User: What is the target, and where is the site?

Model: It is an SDR family NAD(P)-dependent oxidoreductase from Symbiochloris irregularis, possibly just one domain. The site spans helices, strand residues and neighboring loops, mixing hydrophobic and charged side chains. All structures and binding effects here are computed estimates, untested by experiment.

User: The binder is a nanobody, numbered sequentially along its chain like the target.

Target: MKAAQFQPSDKHVVITGGASGIGLEICRSLAARGVASIAILDISLEALAAGEASLKGAGPIIRTFRADVTSEAEAVQAAHKQAGRLDIVFANAGIGPLGFMKDKDPTFYKKLMDVNYLGVVHTFKAALPIMLKQRSGHLVATNSVSGYAGAPGLSAYSASKYATRGLVESLRLELIGTGVHLHTTAPNFTATPMMAGAQQGLV

Starting binder and first baseline: EVKLVESGGGLVQPGGSLRLSCAASGSISNFLWVGWYRQTPGKQRDLVADINTRGTANYGDSVKGRFTISRDNTKNTVYLQMNSLKPEDTAVYYCYGFSASVREYWGQGTQVTVSS

The two are predicted to dock like this:
Amino acid sequence: MKAAQFQPSDKHVVITGGASGIGLEICRSLAARGVASIAILDISLEALAAGEASLKGAGPIIRTFRADVTSEAEAVQAAHKQAGRLDIVFANAGIGPLGFMKDKDPTFYKKLMDVNYLGVVHTFKAALPIMLKQRSGHLVATNSVSGYAGAPGLSAYSASKYATRGLVESLRLELIGTGVHLHTTAPNFTATPMMAGAQQGLV
Amino acid sequence: EVKLVESGGGLVQPGGSLRLSCAASGSISNFLWVGWYRQTPGKQRDLVADINTRGTANYGDSVKGRFTISRDNTKNTVYLQMNSLKPEDTAVYYCYGFSASVREYWGQGTQVTVSS
């Protein structure tokens, strides 16, 4: 694994699904590491308010944006305008209900793909032009539950995470030489010191 | 915990109309999709219509052009206007929600019967 020198005190972070669960734990880890700001995107105004309050006084400037995980482009751009930079983007909004295929209508599979896969696509599509112009940045797909692939009740969820892996593998090759780096959180994978905080939020 | 309660079902003649309502006991503004499924005996539930947070609706092929879904987040209510009803629309209709907290919510269902 390559270690990069990282100065978190001047880094500006955007995280989708950051107001609760694993996303909020990632926010806590980033705050502890001293990042300059965290823009939390989530659809729930109640969760955004609670998450912002729980991070008050932790160091970073905390901003919140209400955003539908399936159409997040404006929120990412607004966060960039407020911070002036976009250093790290976590595409973390995708979680999934469990269910056996015999009990689920095919639209359940479509919805899970829309949230988990297309949510990542929308987030990265909004961030990428900004980071390419900067010639710097880190895109992170939080794939922290990918270790459950093949378990009963996970067919829709696993399919969506495998799709995200395909996206990441191809996009990583496209980014060679651009200064922009793409990471995933998967078993036995550690990217940068900042990405290690995302792994601490698992469970 | 949000509970979904359907109303507006009943008996109607072919070509007629019905309006189904689904009242939620709590806020639906955080639901990524709300909508309606239907089930005939011995078959799985099929999508009738759903609508996302931006108001974009999706319809099953057999109901396109005849049914209209809407959501009113201020009243926490989902509506299904069913026009030009046919005997094959006879089913139990279930209100459905998919929340941002990754839960599916189902109503108890309301019977719609289309017969002359």

Is the S29D/A100V variant predicted to bind more tightly or more loosely? In CDR1, Ser29's backbone hydrogen-bonds to target Arg66, while Ala100 in CDR3 grazes target Ile43.

Model: Far more loosely, by prediction. No reliable pose emerges, so neither mutation can be singled out. The baseline stays.

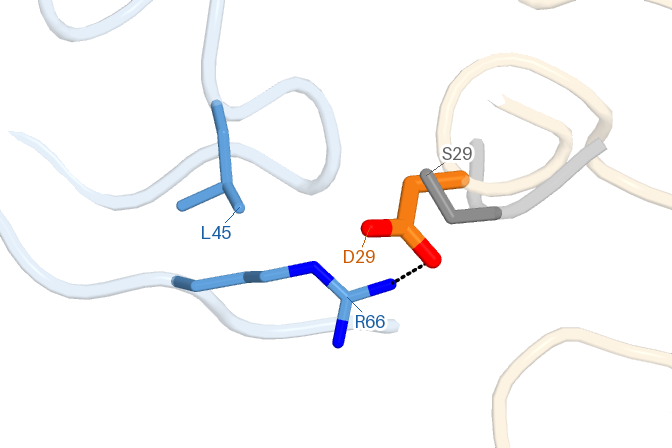
S29D near target Leu45 and Arg66, with the old side chain gray, the new one orange and target residues blue. Each close-up shows one of several predicted models, with close polar atoms joined by dashes; the description keeps to bonds found in a majority of the models.

User: Does L32Y/A100S make a better binder in the model? Leu32 in CDR1 only brushes target Ile43, Asp68, Val69 and Val115, and Ala100 brushes Ile43.

Model: Yes, it is predicted to, and it becomes the baseline. Tyr32 packs against target Ile43, Asp68, Thr70 and Val115, while Ser100 makes only light contacts. The larger ring probably fills space that leucine leaves open, though serine may contribute.

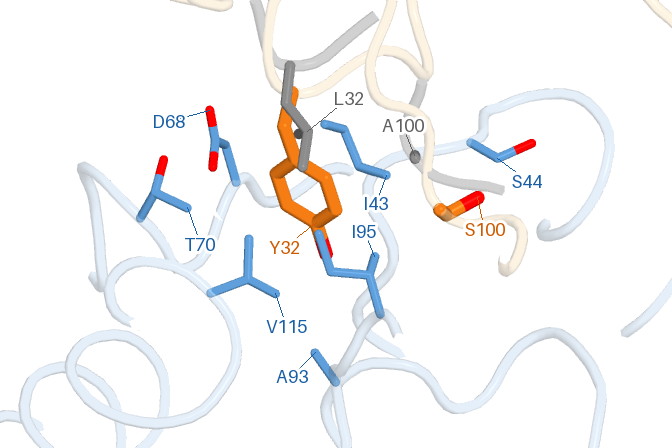
L32Y/A100S among target Ile43, Asp68, Thr70 and Val115.

User: Does N30V/R54H/V102L sacrifice predicted binding strength? Asn30 rests on target Ile43 and Ser44, hydrogen-bonding to the latter. Arg54 in CDR2 forms salt bridges with target Glu72 and Glu74, and Val102 in CDR3 skims target Gly96 and Pro97.

Model: Yes, predicted strength falls, so the baseline stays. Val30 loses the hydrogen bond, and His54 bonds to target Ser71 but forms no salt bridge. Those losses may outweigh Leu102's new packing on target Ile95 and Gly96.

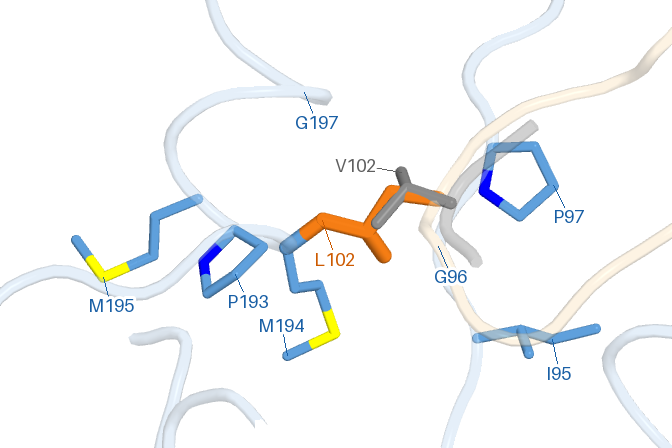
V102L beside target Ile95, Gly96 and Pro97.

User: Is F98L/R103W, both in CDR3, expected to be tighter or looser? Phe98 lies against target Ile95, Phe108, Lys111 and Leu112, and Arg103 has no stable contact.

Model: Tighter in the model, and both mutations carry forward. Leu98 keeps only target Ile95 and Lys111, Trp103 grazes target Pro97, and framework Tyr37 gains a hydrogen bond to target Asp105. These contacts do not clearly explain the gain.

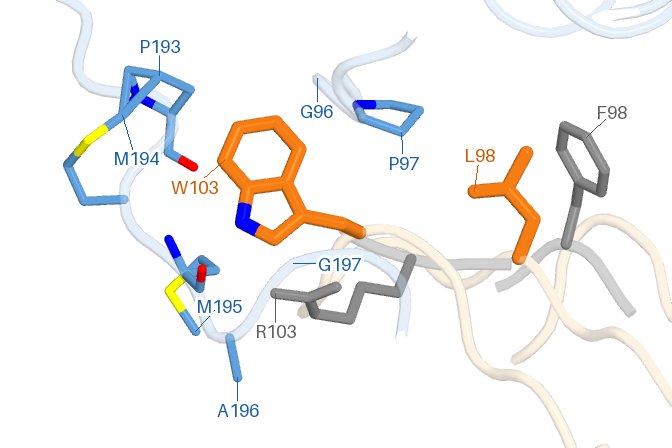
F98L/R103W near target Gly96, Pro97 and Met195.

User: Is V102G predicted to improve the binder? Val102 now has no steady hold on the target.

Model: Yes, predicted binding improves, giving a new baseline. Gly102 lightly meets target Ile95, Gly96 and Pro97. Binder Ser100 settles against target Ile43, although Tyr37 loses its bond to target Asp105. Dropping the side chain may let CDR3 fit more comfortably.

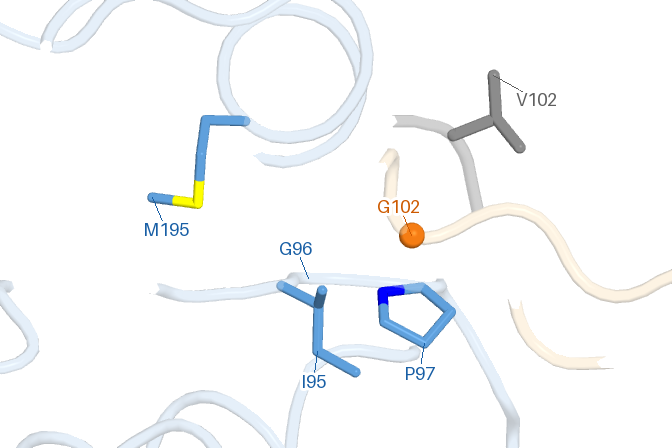
V102G beside target Ile95, Gly96 and Pro97.

User: Does W33T/R54T/S100M cost modeled strength? Trp33 in CDR1 covers target Thr70, Lys111, Asp114 and Val115. Arg54 hydrogen-bonds to target Ser71, and Ser100 sits on target Ile43.

Model: Yes, the predicted cost is large, and the baseline stays. The model finds no dependable pose. Losing tryptophan's broad surface is a plausible cause, but the other mutations could also matter.

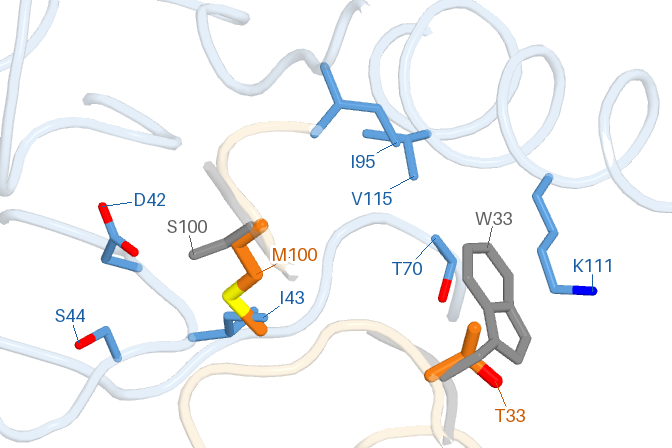
W33T and S100M laid onto the baseline pose, near target Ile43, Thr70, Lys111 and Val115.

User: Which way does N30Q/Y32M/D50W move computed binding? Asn30 touches target Ser44, and Tyr32 contacts target Ile43, Asp68, Thr70, Ile95 and Val115. Asp50 in CDR2 forms a salt bridge with target Lys111.

Model: It is predicted to be much looser, with no trustworthy pose, so the baseline stays. Removing an aromatic ring and a charge pair together could explain this, but their effects cannot be separated.

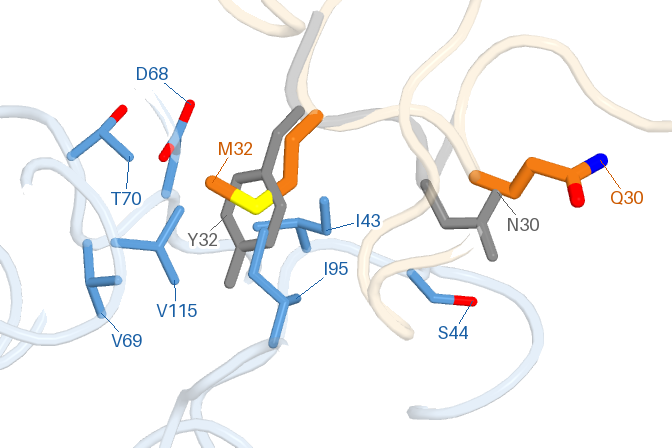
N30Q and Y32M laid onto the baseline pose, near target Ile43, Ser44, Asp68 and Val115.

User: Is N30M/T53Q/L98V expected to be a better binder? Asn30 rests on target Ser44, Thr53 in CDR2 hydrogen-bonds to target Asp68, and Leu98 packs against target Ile95 and Lys111.

Model: No, a far worse one by prediction, and it is dropped. Met30 still touches target Ser44, but Gln53 leaves target Asp68 for Ile43 and Arg66, and Val98 no longer reaches target Lys111. Binder Ser29 also loses its bond to target Arg66. These losses probably outweigh the contacts gained.

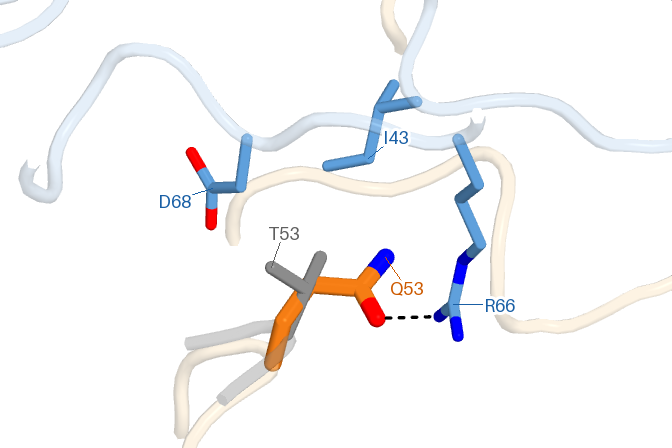
T53Q among target Ile43, Arg66 and Asp68.

User: Does V34F/N52Q/T53S give up strength in the model? Val34 in CDR1 has no steady target contact. In CDR2, Asn52 brushes target Asp68, and Thr53 hydrogen-bonds to it.

Model: No, predicted strength improves, and all three join the baseline. Gln52 hydrogen-bonds to target Thr70, while Ser53 keeps the Asp68 bond and packs on target Ile43. Phe34 makes no steady contact. Binder Ser29 and Tyr37 gain hydrogen bonds to target Leu45's backbone and Lys111, respectively. The richer polar network may help, though no single mutation can be credited.

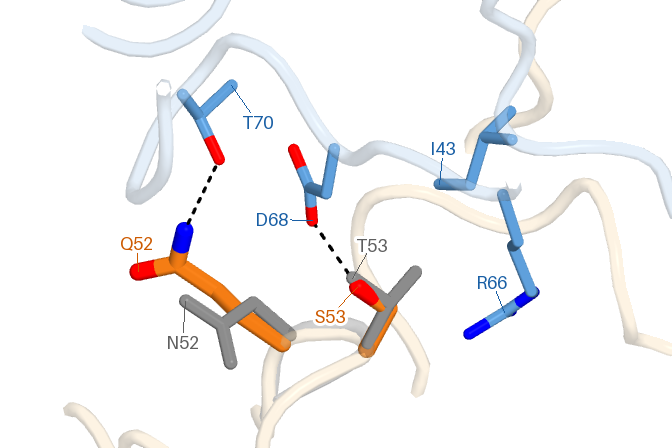
N52Q and T53S near target Ile43, Asp68 and Thr70.

User: Does Y32L alone tighten or loosen modeled binding? Tyr32 spans target Ile43, Asp68, Thr70, Ile95 and Val115.

Model: It loosens predicted binding, so tyrosine stays. Leu32 retains only the two target isoleucines, and binder Ser29 trades its bonds to target Leu45 and Arg66 for one to Ser44. The ring seems both to fill this patch and to position CDR1.

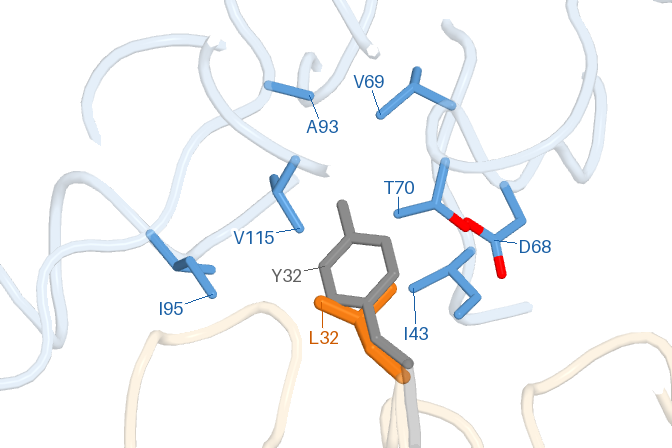
Y32L among target Ile43, Asp68, Thr70, Ile95 and Val115.

User: Is N30V/Y32L/W33Y predicted to make a better binder? Asn30 touches target Ser44, Tyr32 fills that same patch, and Trp33 covers target Thr70, Lys111, Asp114 and Val115.

Model: No, the model makes it much worse, and the baseline stays. Val30 touches target Ile43 and Ser44, and Leu32 again holds only the isoleucines. Tyr33 contacts target Lys111 and hydrogen-bonds to Asp114, but misses Thr70 and Val115. Binder Ser27 and Ser29 lose their bonds to target Glu46. Shrinking both aromatics probably unsettles CDR1, though Val30 may share responsibility.

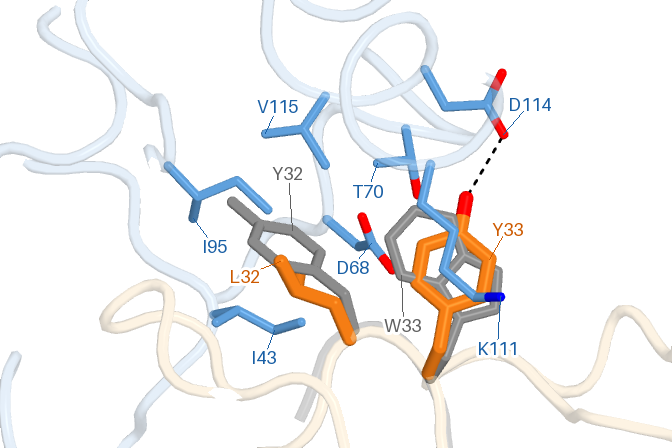
Y32L and W33Y near target Ile43, Ile95, Lys111 and Asp114.

User: Is S53Y expected to sacrifice strength? Ser53 packs against target Ile43 and Asp68 and hydrogen-bonds to the aspartate.

Model: Yes, computed binding weakens, so serine stays. Tyr53 rests on target Arg66 instead, and binder Gln52 picks up a bond to target Asp68. The ring is probably too large to sit where a short hydroxyl side chain does.

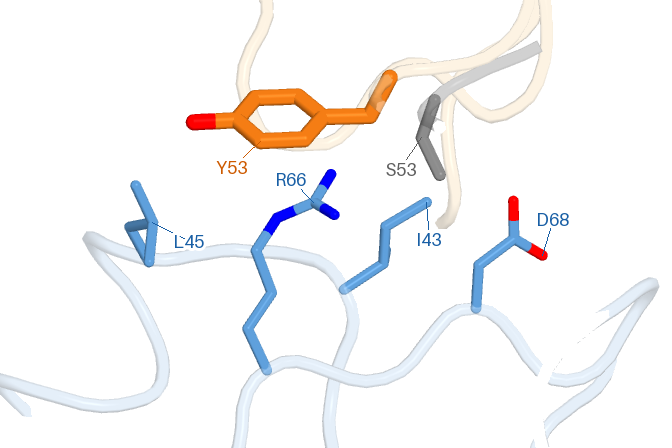
S53Y near target Ile43, Arg66 and Asp68.

User: Is Y96Q tighter or looser in the model? Tyr96, at the base of CDR3, only grazes target Lys111.

Model: Looser, by prediction, so the baseline stays. Gln96 grazes the same lysine, and binder Leu98 gains packing on target Pro97. The contacts do not explain the loss.

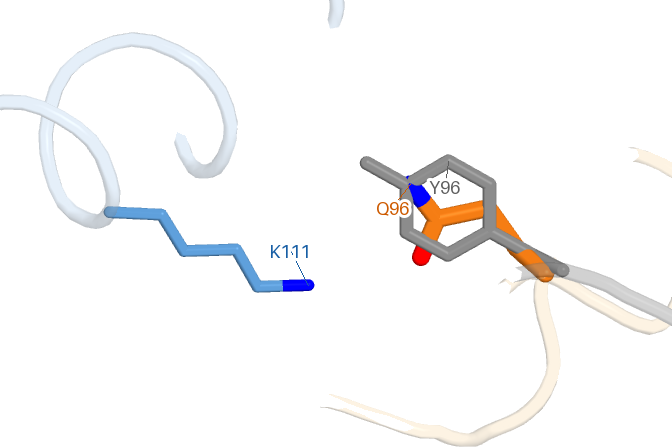
Y96Q beside target Lys111.

User: Does S29M/R54E improve computed binding? Ser29 hydrogen-bonds to target Glu46 and Leu45's backbone, and through its own backbone to target Arg66. Arg54 forms a salt bridge with target Glu72.

Model: No, it is predicted to be far worse and has no reliable pose, so it is set aside. Methionine lacks serine's hydroxyl, and glutamate would put a negative charge near target Glu72. Either could be responsible.

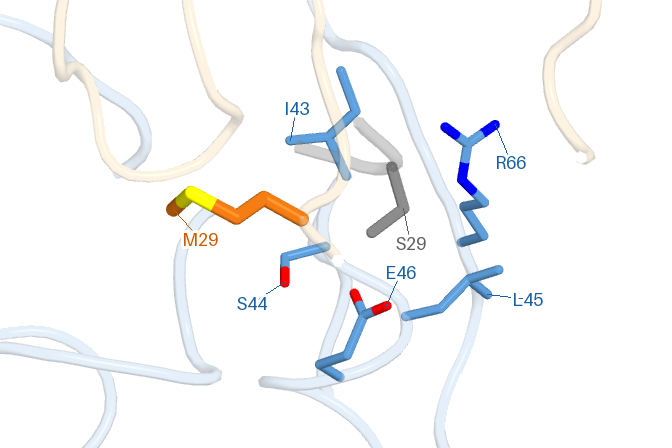
S29M laid onto the baseline pose, near target Leu45, Glu46 and Arg66.

User: Is L98W/E104S expected to cost strength? Leu98 sits against target Ile95 and Lys111. Glu104 in CDR3 forms a salt bridge with target Lys104 and packs on target Phe108.

Model: Yes, predicted strength drops sharply, no convincing pose appears, and the baseline stays. Tryptophan may crowd the interface, while serine cannot form the salt bridge. Neither is tested alone.

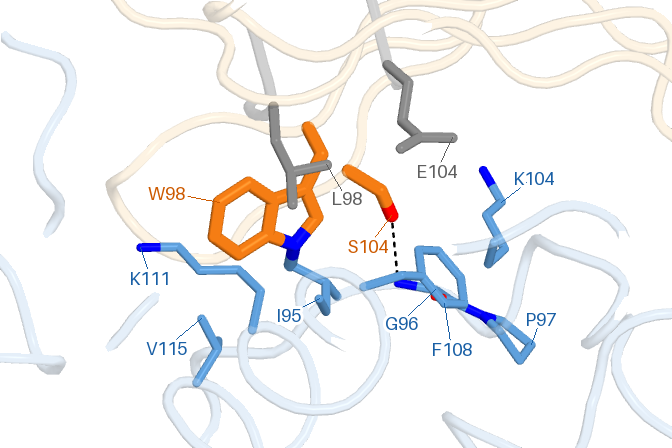
L98W/E104S near target Ile95, Lys104, Phe108 and Lys111.

User: Which design is best overall?

Model: The one carrying L32Y/V34F/N52Q/T53S/F98L/A100S/V102G/R103W. It is predicted to bind far better than the start, with a confidently modeled interface.

Its sequence: EVKLVESGGGLVQPGGSLRLSCAASGSISNFYWFGWYRQTPGKQRDLVADIQSRGTANYGDSVKGRFTISRDNTKNTVYLQMNSLKPEDTAVYYCYGLSSSGWEYWGQGTQVTVSS

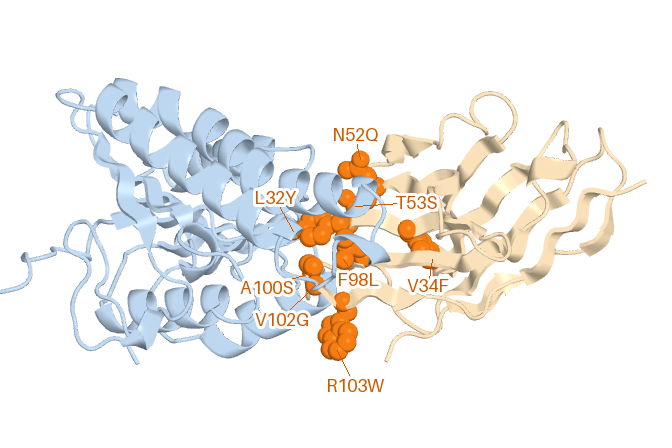
The final complex, with the target pale blue, the binder pale orange and side chains that differ from the start as orange spheres.

User: What does this target want from a binder?

Model: The predictions favor large aromatics at binder positions 32 and 33, with tyrosine spanning target Ile43, Ile95 and Val115 and tryptophan covering target Lys111, Asp114 and Val115. Around them, they favor hydrogen bonds from binder Ser29 to target Leu45, Glu46 and Arg66, from Gln52 to target Thr70, and from Ser53 to target Asp68.

The best design also pairs opposite charges: binder Asp50 with target Lys111, binder Arg54 with target Glu72, and binder Glu104 with target Lys104. In CDR3, it has tyrosine at 96, a medium-sized hydrophobic leucine at 98 and glycine at 102.

Single mutations support Tyr32, Ser53, Tyr96 and Gly102, while the other preferences are inferred from combined changes. The predictions argue against shrinking the aromatics, adding bulk at 53, and removing or reversing the paired charges.